Mutating a minibinder against an IRE2-like kinase/endoribonuclease

The surface covered by this binder was a patch of helices and loops on a bilaterian serine/threonine-protein kinase/endoribonuclease, IRE2-like, where hydrophobic side chains lay among charged ones. The 66-residue minibinder faced it with its first and third helices.

Target sequence: MLSTLPQARPSALQVLAHPLFWSTAKQLQFFQDVSDWLEKESEQGALVRALEAGGDKVVRDNWHQHISMPLQTDLRKFRSYRGTSVRDLLRAMRNKKHHYRELPATVRRALGPMPDSFVGYFTSRFPRLLLHTHRTMRSCASEGLFSSYYSPASKAMDLCQAARPVAKDGPL

Starting binder sequence: QLTARERAERRIFLRAVDYFRDEADGEDARYLERLLRRYEASGGDRARFRELWRELIEFAARYLAQ

A model of the two together, with the target as the first chain:
Amino acid sequence: MLSTLPQARPSALQVLAHPLFWSTAKQLQFFQDVSDWLEKESEQGALVRALEAGGDKVVRDNWHQHISMPLQTDLRKFRSYRGTSVRDLLRAMRNKKHHYRELPATVRRALGPMPDSFVGYFTSRFPRLLLHTHRTMRSCASEGLFSSYYSPASKAMDLCQAARPVAKDGPL
Amino acid sequence: QLTARERAERRIFLRAVDYFRDEADGEDARYLERLLRRYEASGGDRARFRELWRELIEFAARYLAQ
Repeated sequence: MLSTLPQARPSALQVLAHPLFWSTAKQLQFFQDVSDWLEKESEQGALVRALEAGGDKVVRDNWHQHISMPLQTDLRKFRSYRGTSVRDLLRAMRNKKHHYRELPATVRRALGPMPDSFVGYFTSRFPRLLLHTHRTMRSCASEGLFSSYYSPASKAMDLCQAARPVAKDGPL
Repeated sequence: QLTARERAERRIFLRAVDYFRDEADGEDARYLERLLRRYEASGGDRARFRELWRELIEFAARYLAQ
């Protein structure tokens, strides 16, 4: 039996491939691709259940309570958005991205210009959203749509995260 | 004037610091607070930001390997 080797430390290149260091445009495209994919999945399916597992921390109990009033008011026109659901947060983001030019001016001002302010609006309010979603979608990494989000350098970073101390240990 | 790339790097820096601050505790949380304070004090100086960027990458490498 070989002795245990010291934990590998990721290179600067591997760190820069991590989703936190993606361009804002890439983060936005990732959120859209995930939401499009999840629309094809059963709410009771394994992928959606994996996304919603631990989702209370991601949506901070109810994501409706953490967005500004112009967006809250606009979303009330559509009764399909559950505030306890990560999937529904992603759906709302995708829908507002898709219809951005048609939004009322008050809503566009609240969200801010594409892509930087728009993405920042959500990621600053929901700091766990990007990585939670990225970890969830790892099972789809072999799909052509998602391969660019799970590069060899990015996959190496995910493995390094699995070596966190016991008190902060998380899955690969 | 900062280029589009330099502005994007600063947005990434602040976003990454926010993420790590939400998760970290103890010495790591204090380190991130000092890093943010130094960023705020840098006044947009390019050389100081390059050092802060390098330090953030080093922190991320160490933190994510734990």

All structures and binding outcomes described here came from computation, not from measurement. Every mutation was made in the binder, and each design was compared with the template, the best design up to that point.

The first design changed phenylalanine 20 to tyrosine in helix 1 and glutamate 58 to valine in helix 3, and it ranked far worse. Phe20 had rested against target Leu20, while Glu58 had formed a salt bridge with target Arg9. No reliable binding arrangement emerged, so either the added hydroxyl or the lost charge could have been responsible.

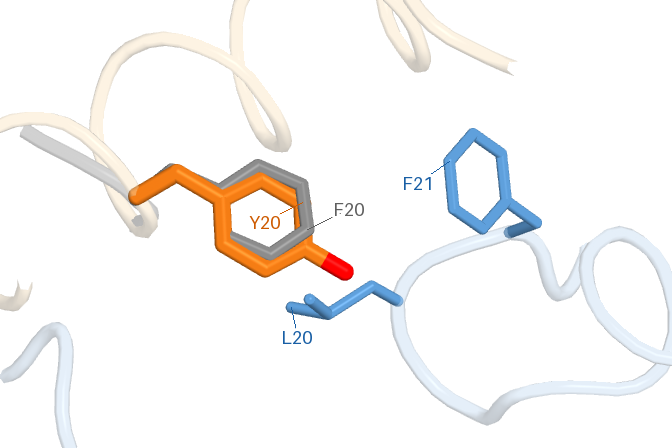
Phenylalanine 20 to tyrosine, overlaid on the template's pose near target Leu20 and Phe21, with the old side chain gray, the new one orange and target residues blue. In every panel, a dashed line is a polar contact in that particular model; the description keeps to bonds found in a majority of the models.

Changing alanine 8 to histidine, in helix 1, was expected to hurt. Ala8 had no consistent partner, and His8 only grazed target Asp116. The binder shifted, gaining some contacts but parting Ala16 from target Phe21 and Asp22 from target Pro127. The larger ring may have unsettled the fit.

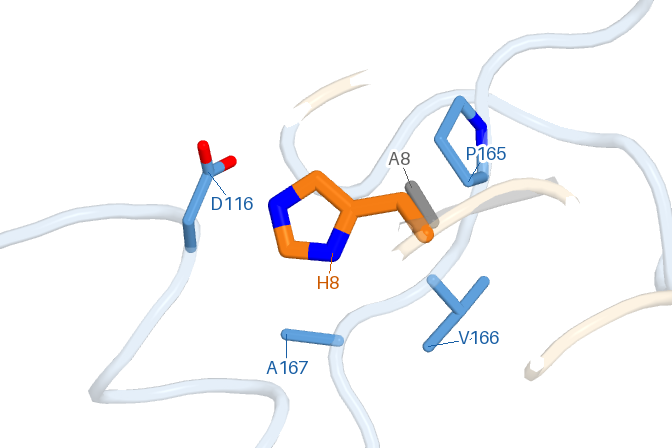
Alanine 8 to histidine near target Asp116, with the old binder overlaid on the new pose.

The next design combined arginine 11 to asparagine, arginine 15 to asparagine and alanine 61 to isoleucine, and the modelled interaction got weaker. In helix 1, Arg11's salt bridge to target Asp116 disappeared, and position 15 traded hydrogen bonds with target Leu20, Trp22 and Gln27 for one with Thr123. Ile61, in helix 3, met target Ser11 and Ala12, but the binder moved and lost the Glu58 salt bridge.

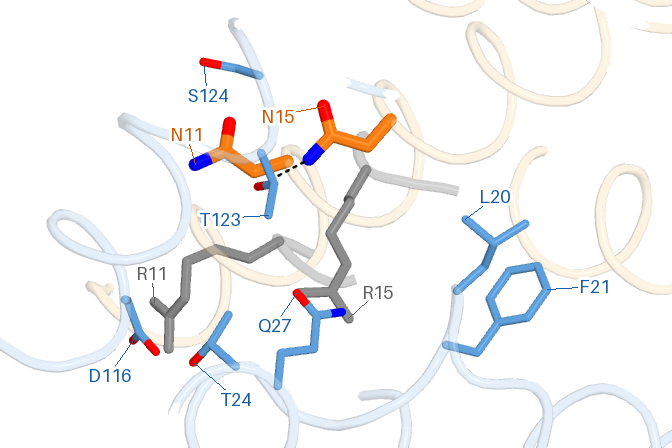
Arginines 11 and 15 to asparagine, with target Gln27, Asp116 and Thr123.

Three helix 3 mutations, leucine 56 to glycine, arginine 62 to methionine and leucine 64 to isoleucine, together ranked much worse. Leu56 had lain against target Phe21 and Leu64 against target His18 and Met157, while Arg62 had sat near the like charge of target Arg9. The complex could not be modelled dependably. Any relief of repulsion was perhaps outweighed by lost hydrophobic contact and glycine's poor helix propensity.

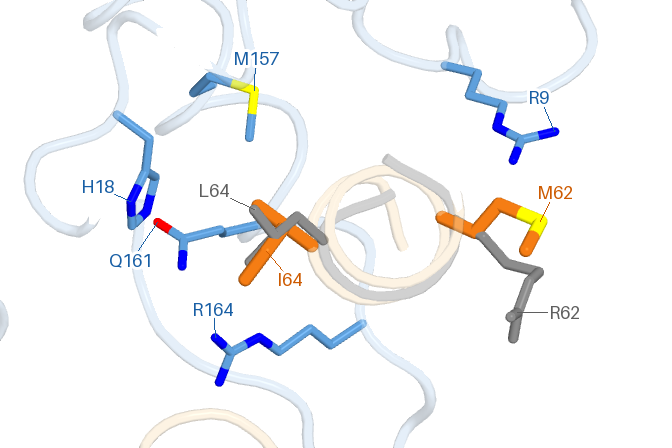
Leucine 64 to isoleucine and arginine 62 to methionine, overlaid on the template's pose near target Arg9, His18 and Met157.

Aspartate 18 to leucine, in helix 1, was expected to enhance affinity, and this design became the template. Neither side chain held a steady contact with the target. Nearby, Glu23 gained a salt bridge to target Arg128, while Asp22 left target Pro127. The benefit was probably indirect, since leucine favors a helix more than aspartate does.

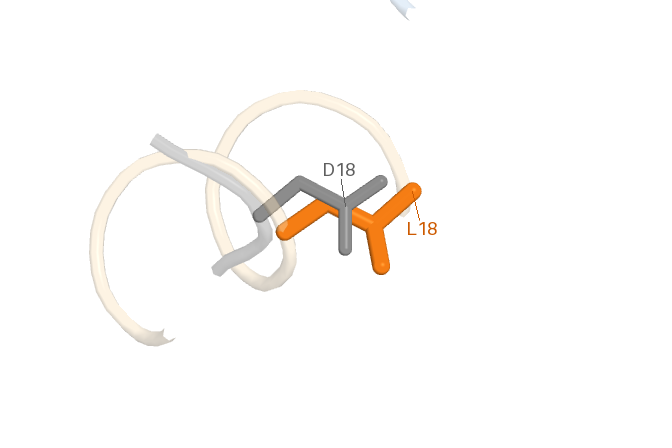
Aspartate 18 to leucine, with no target residue close enough to be drawn.

With alanine 16 to phenylalanine and glutamate 23 to arginine, both in helix 1, predicted affinity fell sharply. Ala16 had fitted against target Phe21, and Glu23 had paired with target Arg128. No trustworthy complex was obtained. Crowding by the new ring and repulsion between arginines were both plausible causes.

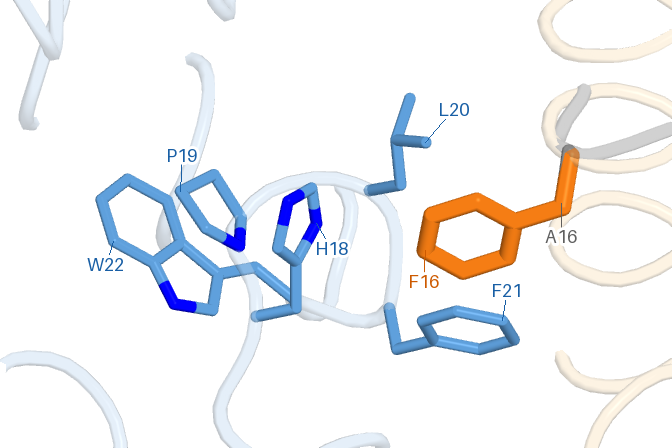
Alanine 16 to phenylalanine, overlaid on the template's pose near target Leu20 and Phe21.

Another design repeated alanine 16 to phenylalanine and glutamate 23 to arginine, adding arginine 11 to asparagine. It too ranked far worse. Giving up Arg11's salt bridge to target Asp116 did not rescue the pair, and the binder's placement remained uncertain.

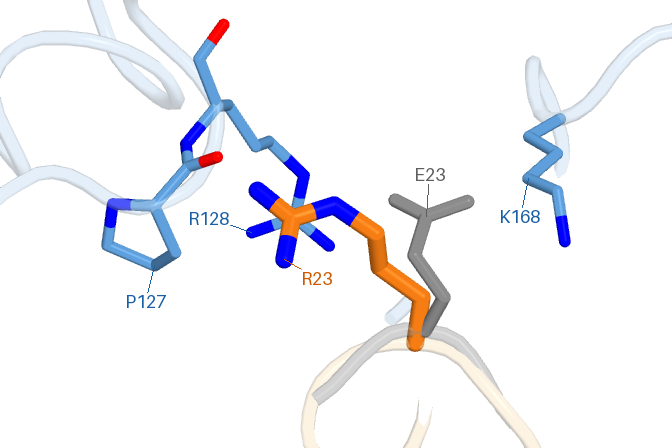
Glutamate 23 to arginine, overlaid on the template's pose near target Pro127 and Arg128.

Arginine 11 to asparagine and arginine 15 to asparagine were then joined by aspartate 22 to valine. The modelled interaction got stronger, and all three were carried forward. The asparagines surrendered the arginines' salt bridge and hydrogen bonds. However, Val22 nestled against target Pro127 and Arg128, with a backbone hydrogen bond to the latter, where Asp22 had lacked a steady partner. Leu18 also reached target Ser124, and Tyr19 reached target Arg128. Valine plausibly suited the nonpolar proline ring and arginine stem, although its contribution was not isolated.

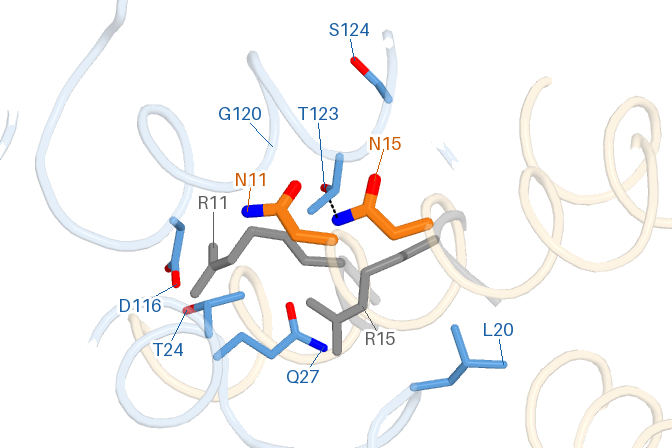
Arginines 11 and 15 to asparagine, with target Asp116, Gly120, Thr123 and Ser124.

Alanine 8 to tyrosine together with leucine 18 to tyrosine was expected to hurt greatly. Tyr8 reached beyond alanine's faint contact with target Asp116 and hydrogen bonded to the backbone of target Phe21 and Ser23. Tyr18 lost leucine's contact with target Ser124 and only brushed Pro127. New hydrogen bonds thus did not guarantee a better design.

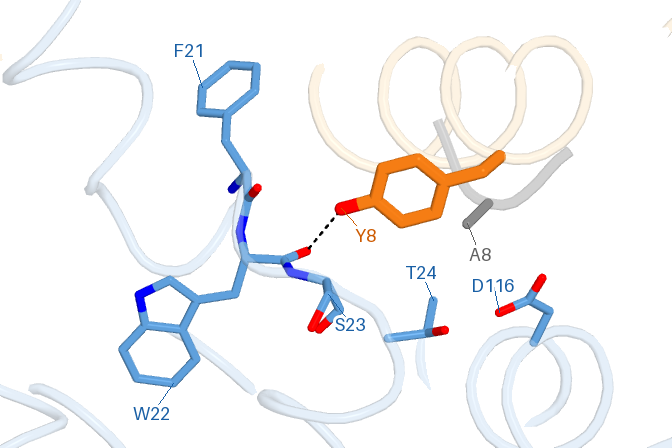
Alanine 8 to tyrosine, with target Phe21, Ser23 and Asp116.

On its own, leucine 18 to phenylalanine ranked worse. The ring still touched target Ser124, but neighboring Tyr19 lost its contact with target Arg128. An aromatic group may have been too bulky here, consistent with the preceding tyrosine design.

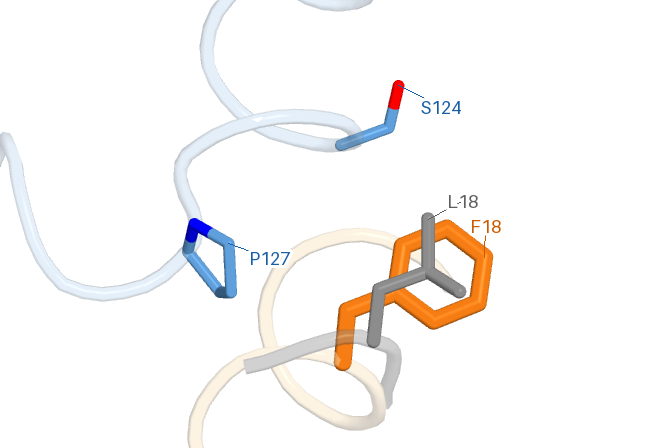
Leucine 18 to phenylalanine, with target Ser124 and Pro127.

The combination of asparagine 15 to isoleucine, leucine 56 to isoleucine and leucine 64 to isoleucine was expected to reduce affinity severely. Asn15 had skimmed the target around Thr123, Leu56 had touched target Phe21, and Leu64 target His18 and Gln161. No convincing arrangement was found. Isoleucine branches close to the backbone, which may have strained the helices or their fit.

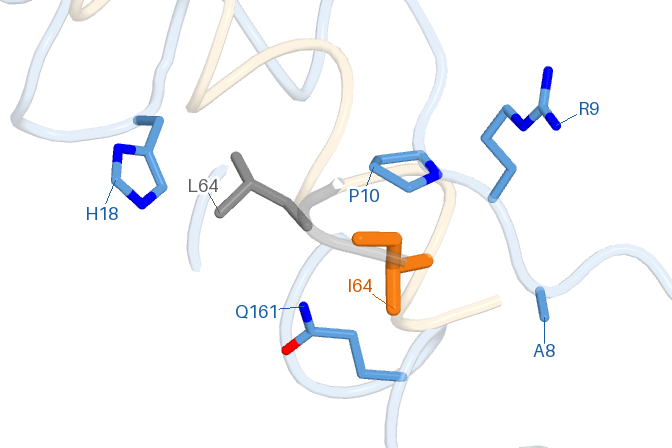
Leucine 64 to isoleucine, overlaid on the template's pose near target His18 and Gln161.

Asparagine 11 to glutamate, isoleucine 12 to arginine and leucine 18 to glycine, all in helix 1, made the modelled interaction much weaker. Glu11 brought a negative charge near target Asp116. Arg12 exchanged isoleucine's hydrophobic contact with target Phe21 for hydrogen bonds to the backbone of Phe21 and Trp22. Gly18 no longer reached target Ser124. Any of these could have contributed.

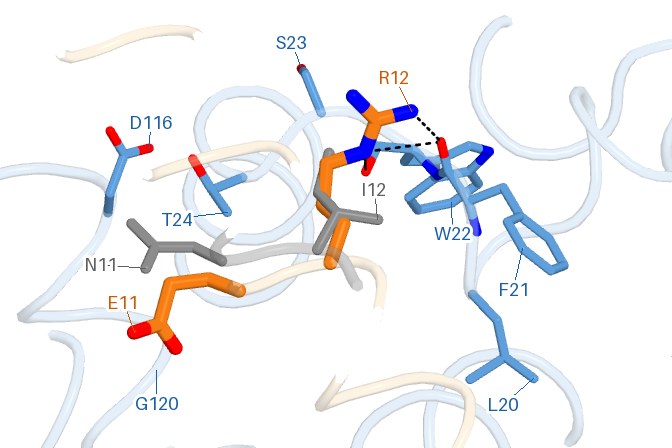
Isoleucine 12 to arginine and asparagine 11 to glutamate, with target Phe21, Trp22 and Asp116.

A design carrying asparagine 15 to glutamate and tyrosine 19 to tryptophan ranked far below the template. Glu15 scarcely met target Thr123. Trp19 kept tyrosine's contacts with target Leu20 and Leu131 but exchanged Arg128 for Pro127, hydrogen bonding to its backbone. The binder shifted and Leu18 left target Ser124, possibly to accommodate the larger ring.

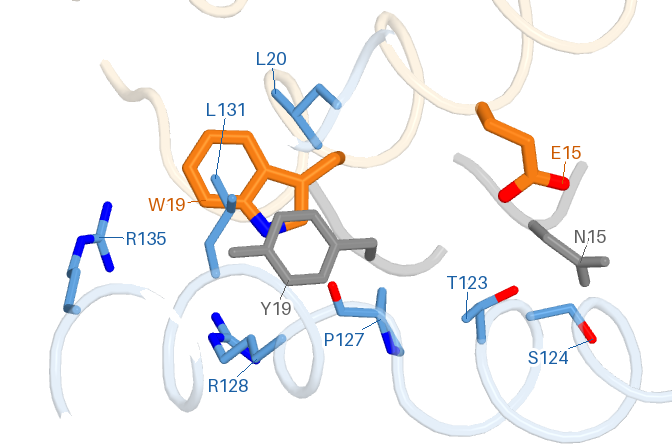
Tyrosine 19 to tryptophan and asparagine 15 to glutamate, with target Leu20, Thr123, Pro127 and Leu131.

Isoleucine 12 to methionine was expected to hurt considerably. Both side chains lay against target Phe21, and Tyr19 even gained a hydrogen bond to target Arg135. The contacts did not explain the loss, though flexible methionine might have fitted less snugly.

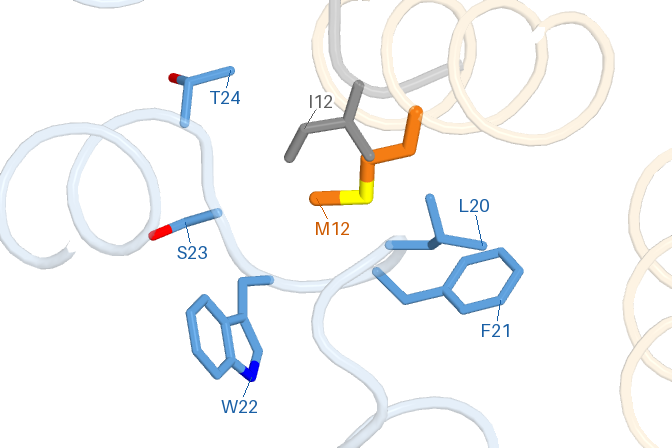
Isoleucine 12 to methionine, with target Leu20, Phe21 and Trp22.

Predicted affinity dropped steeply with isoleucine 12 to glutamate, tyrosine 19 to tryptophan and valine 22 to leucine. The original residues had covered target Phe21, Leu20, Leu131, Pro127 and Arg128, and the mutant had no dependable placement. A charge beside Phe21 was a likely liability, but the two enlarged side chains could also have interfered.

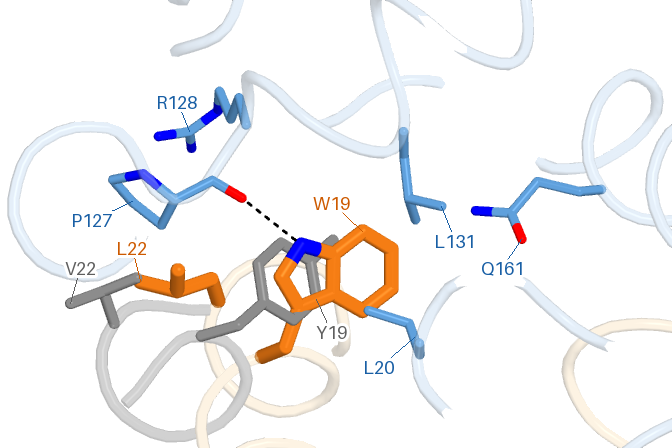
Tyrosine 19 to tryptophan and valine 22 to leucine, overlaid on the template's pose near target Leu20, Pro127 and Arg128.

Glutamate 23 to glutamine alone ranked much worse. The salt bridge to target Arg128 dwindled to a glancing contact. Because the two side chains are nearly the same size, this pointed to the negative charge as the useful feature, in keeping with the arginine designs.

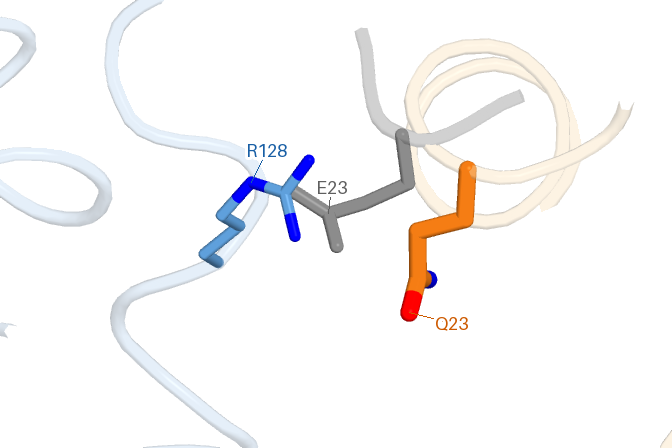
Glutamate 23 to glutamine, with target Arg128.

Asparagine 15 to histidine, paired with alanine 65 to serine at the end of helix 3, was expected to enhance affinity greatly, and both entered the template. Where Asn15 had only skimmed the surface, His15 settled against target Thr123, Pro127 and Leu130 and hydrogen bonded to the Pro127 backbone. Ser65 gave up alanine's contact with target Arg9 and grazed Pro10. Asn11 also gained a hydrogen bond to the backbone of target Asp116, Tyr19 met target Pro127, and Ala61 met target Pro10. Histidine, offering both a flat ring and polar nitrogens, seemed the likelier cause, but neither mutation was tested alone.

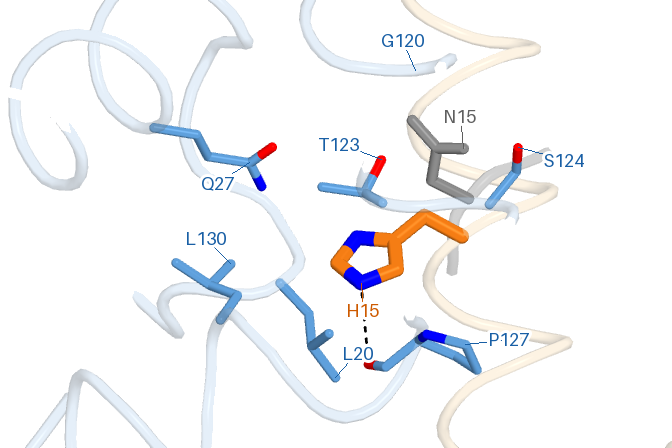
Asparagine 15 to histidine, with target Thr123, Pro127 and Leu130.

The modelled interaction weakened with alanine 8 to histidine, isoleucine 12 to valine and phenylalanine 49 to alanine. His8 hydrogen bonded to target Thr24 and Asp116, and Val12 still touched target Phe21, but Ala61 left target Pro10. Position 49, in helix 3, had no steady target contact either way, so removing its ring may instead have loosened the binder's own fold.

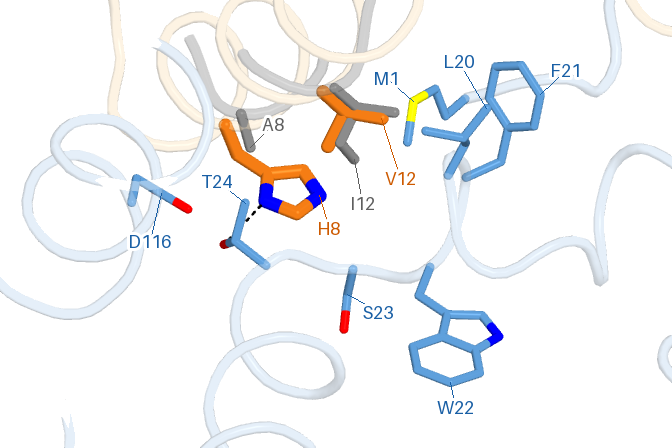
Isoleucine 12 to valine and alanine 8 to histidine, with target Phe21, Thr24 and Asp116.

Alanine 8 to isoleucine with leucine 64 to methionine ranked far worse. Ala8 had lightly touched target Asp116, and Leu64 had rested on target His18. With no reliable complex to inspect, the cause stayed uncertain, although every design that enlarged position 8 or replaced Leu64 had lost ground.

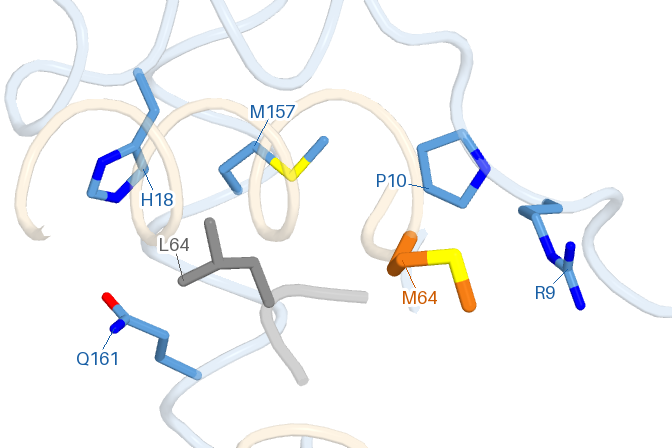
Leucine 64 to methionine, overlaid on the template's pose near target His18 and Met157.

The best design overall was therefore the one that introduced His15 and Ser65, retaining Asn11, Leu18 and Val22 from earlier templates. It ranked far better than the starting binder, and its interface was predicted with confidence.

Final binder sequence: QLTARERAERNIFLHAVLYFRVEADGEDARYLERLLRRYEASGGDRARFRELWRELIEFAARYLSQ

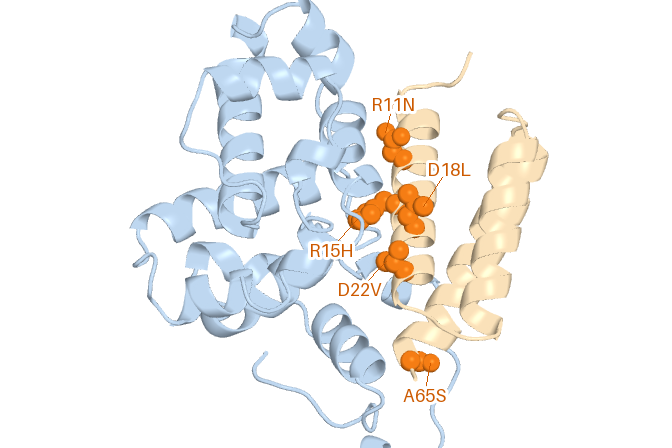
The final complex, with the target pale blue, the binder pale orange and side chains that differ from the start as orange spheres.

For this target, the predictions favored a hydrophobic cradle around its Phe21, built from binder Ile12, Ala16, Trp53, Leu56, Ile57 and Ala60, with binder Tyr19 and Phe20 covering target Leu20. Around target Pro127, they favored a ring capable of hydrogen bonding at binder position 15, leucine at 18, tyrosine at 19 and a compact nonpolar residue at 22. An acidic side chain at 23 was preferred opposite target Arg128. At the edges, binder Asn11 met the backbone of target Asp116, Ala61 met target Pro10, and Leu64 met target His18.

Single mutations argued against histidine at binder position 8, methionine at 12, phenylalanine at 18 and loss of the charge at 23. Combined mutations suggested, less firmly, avoiding bulkier residues at 16 and 19 and replacements for Leu56 or Leu64. Extra hydrogen bonds did not reliably improve predicted affinity when hydrophobic contacts were disturbed along the way.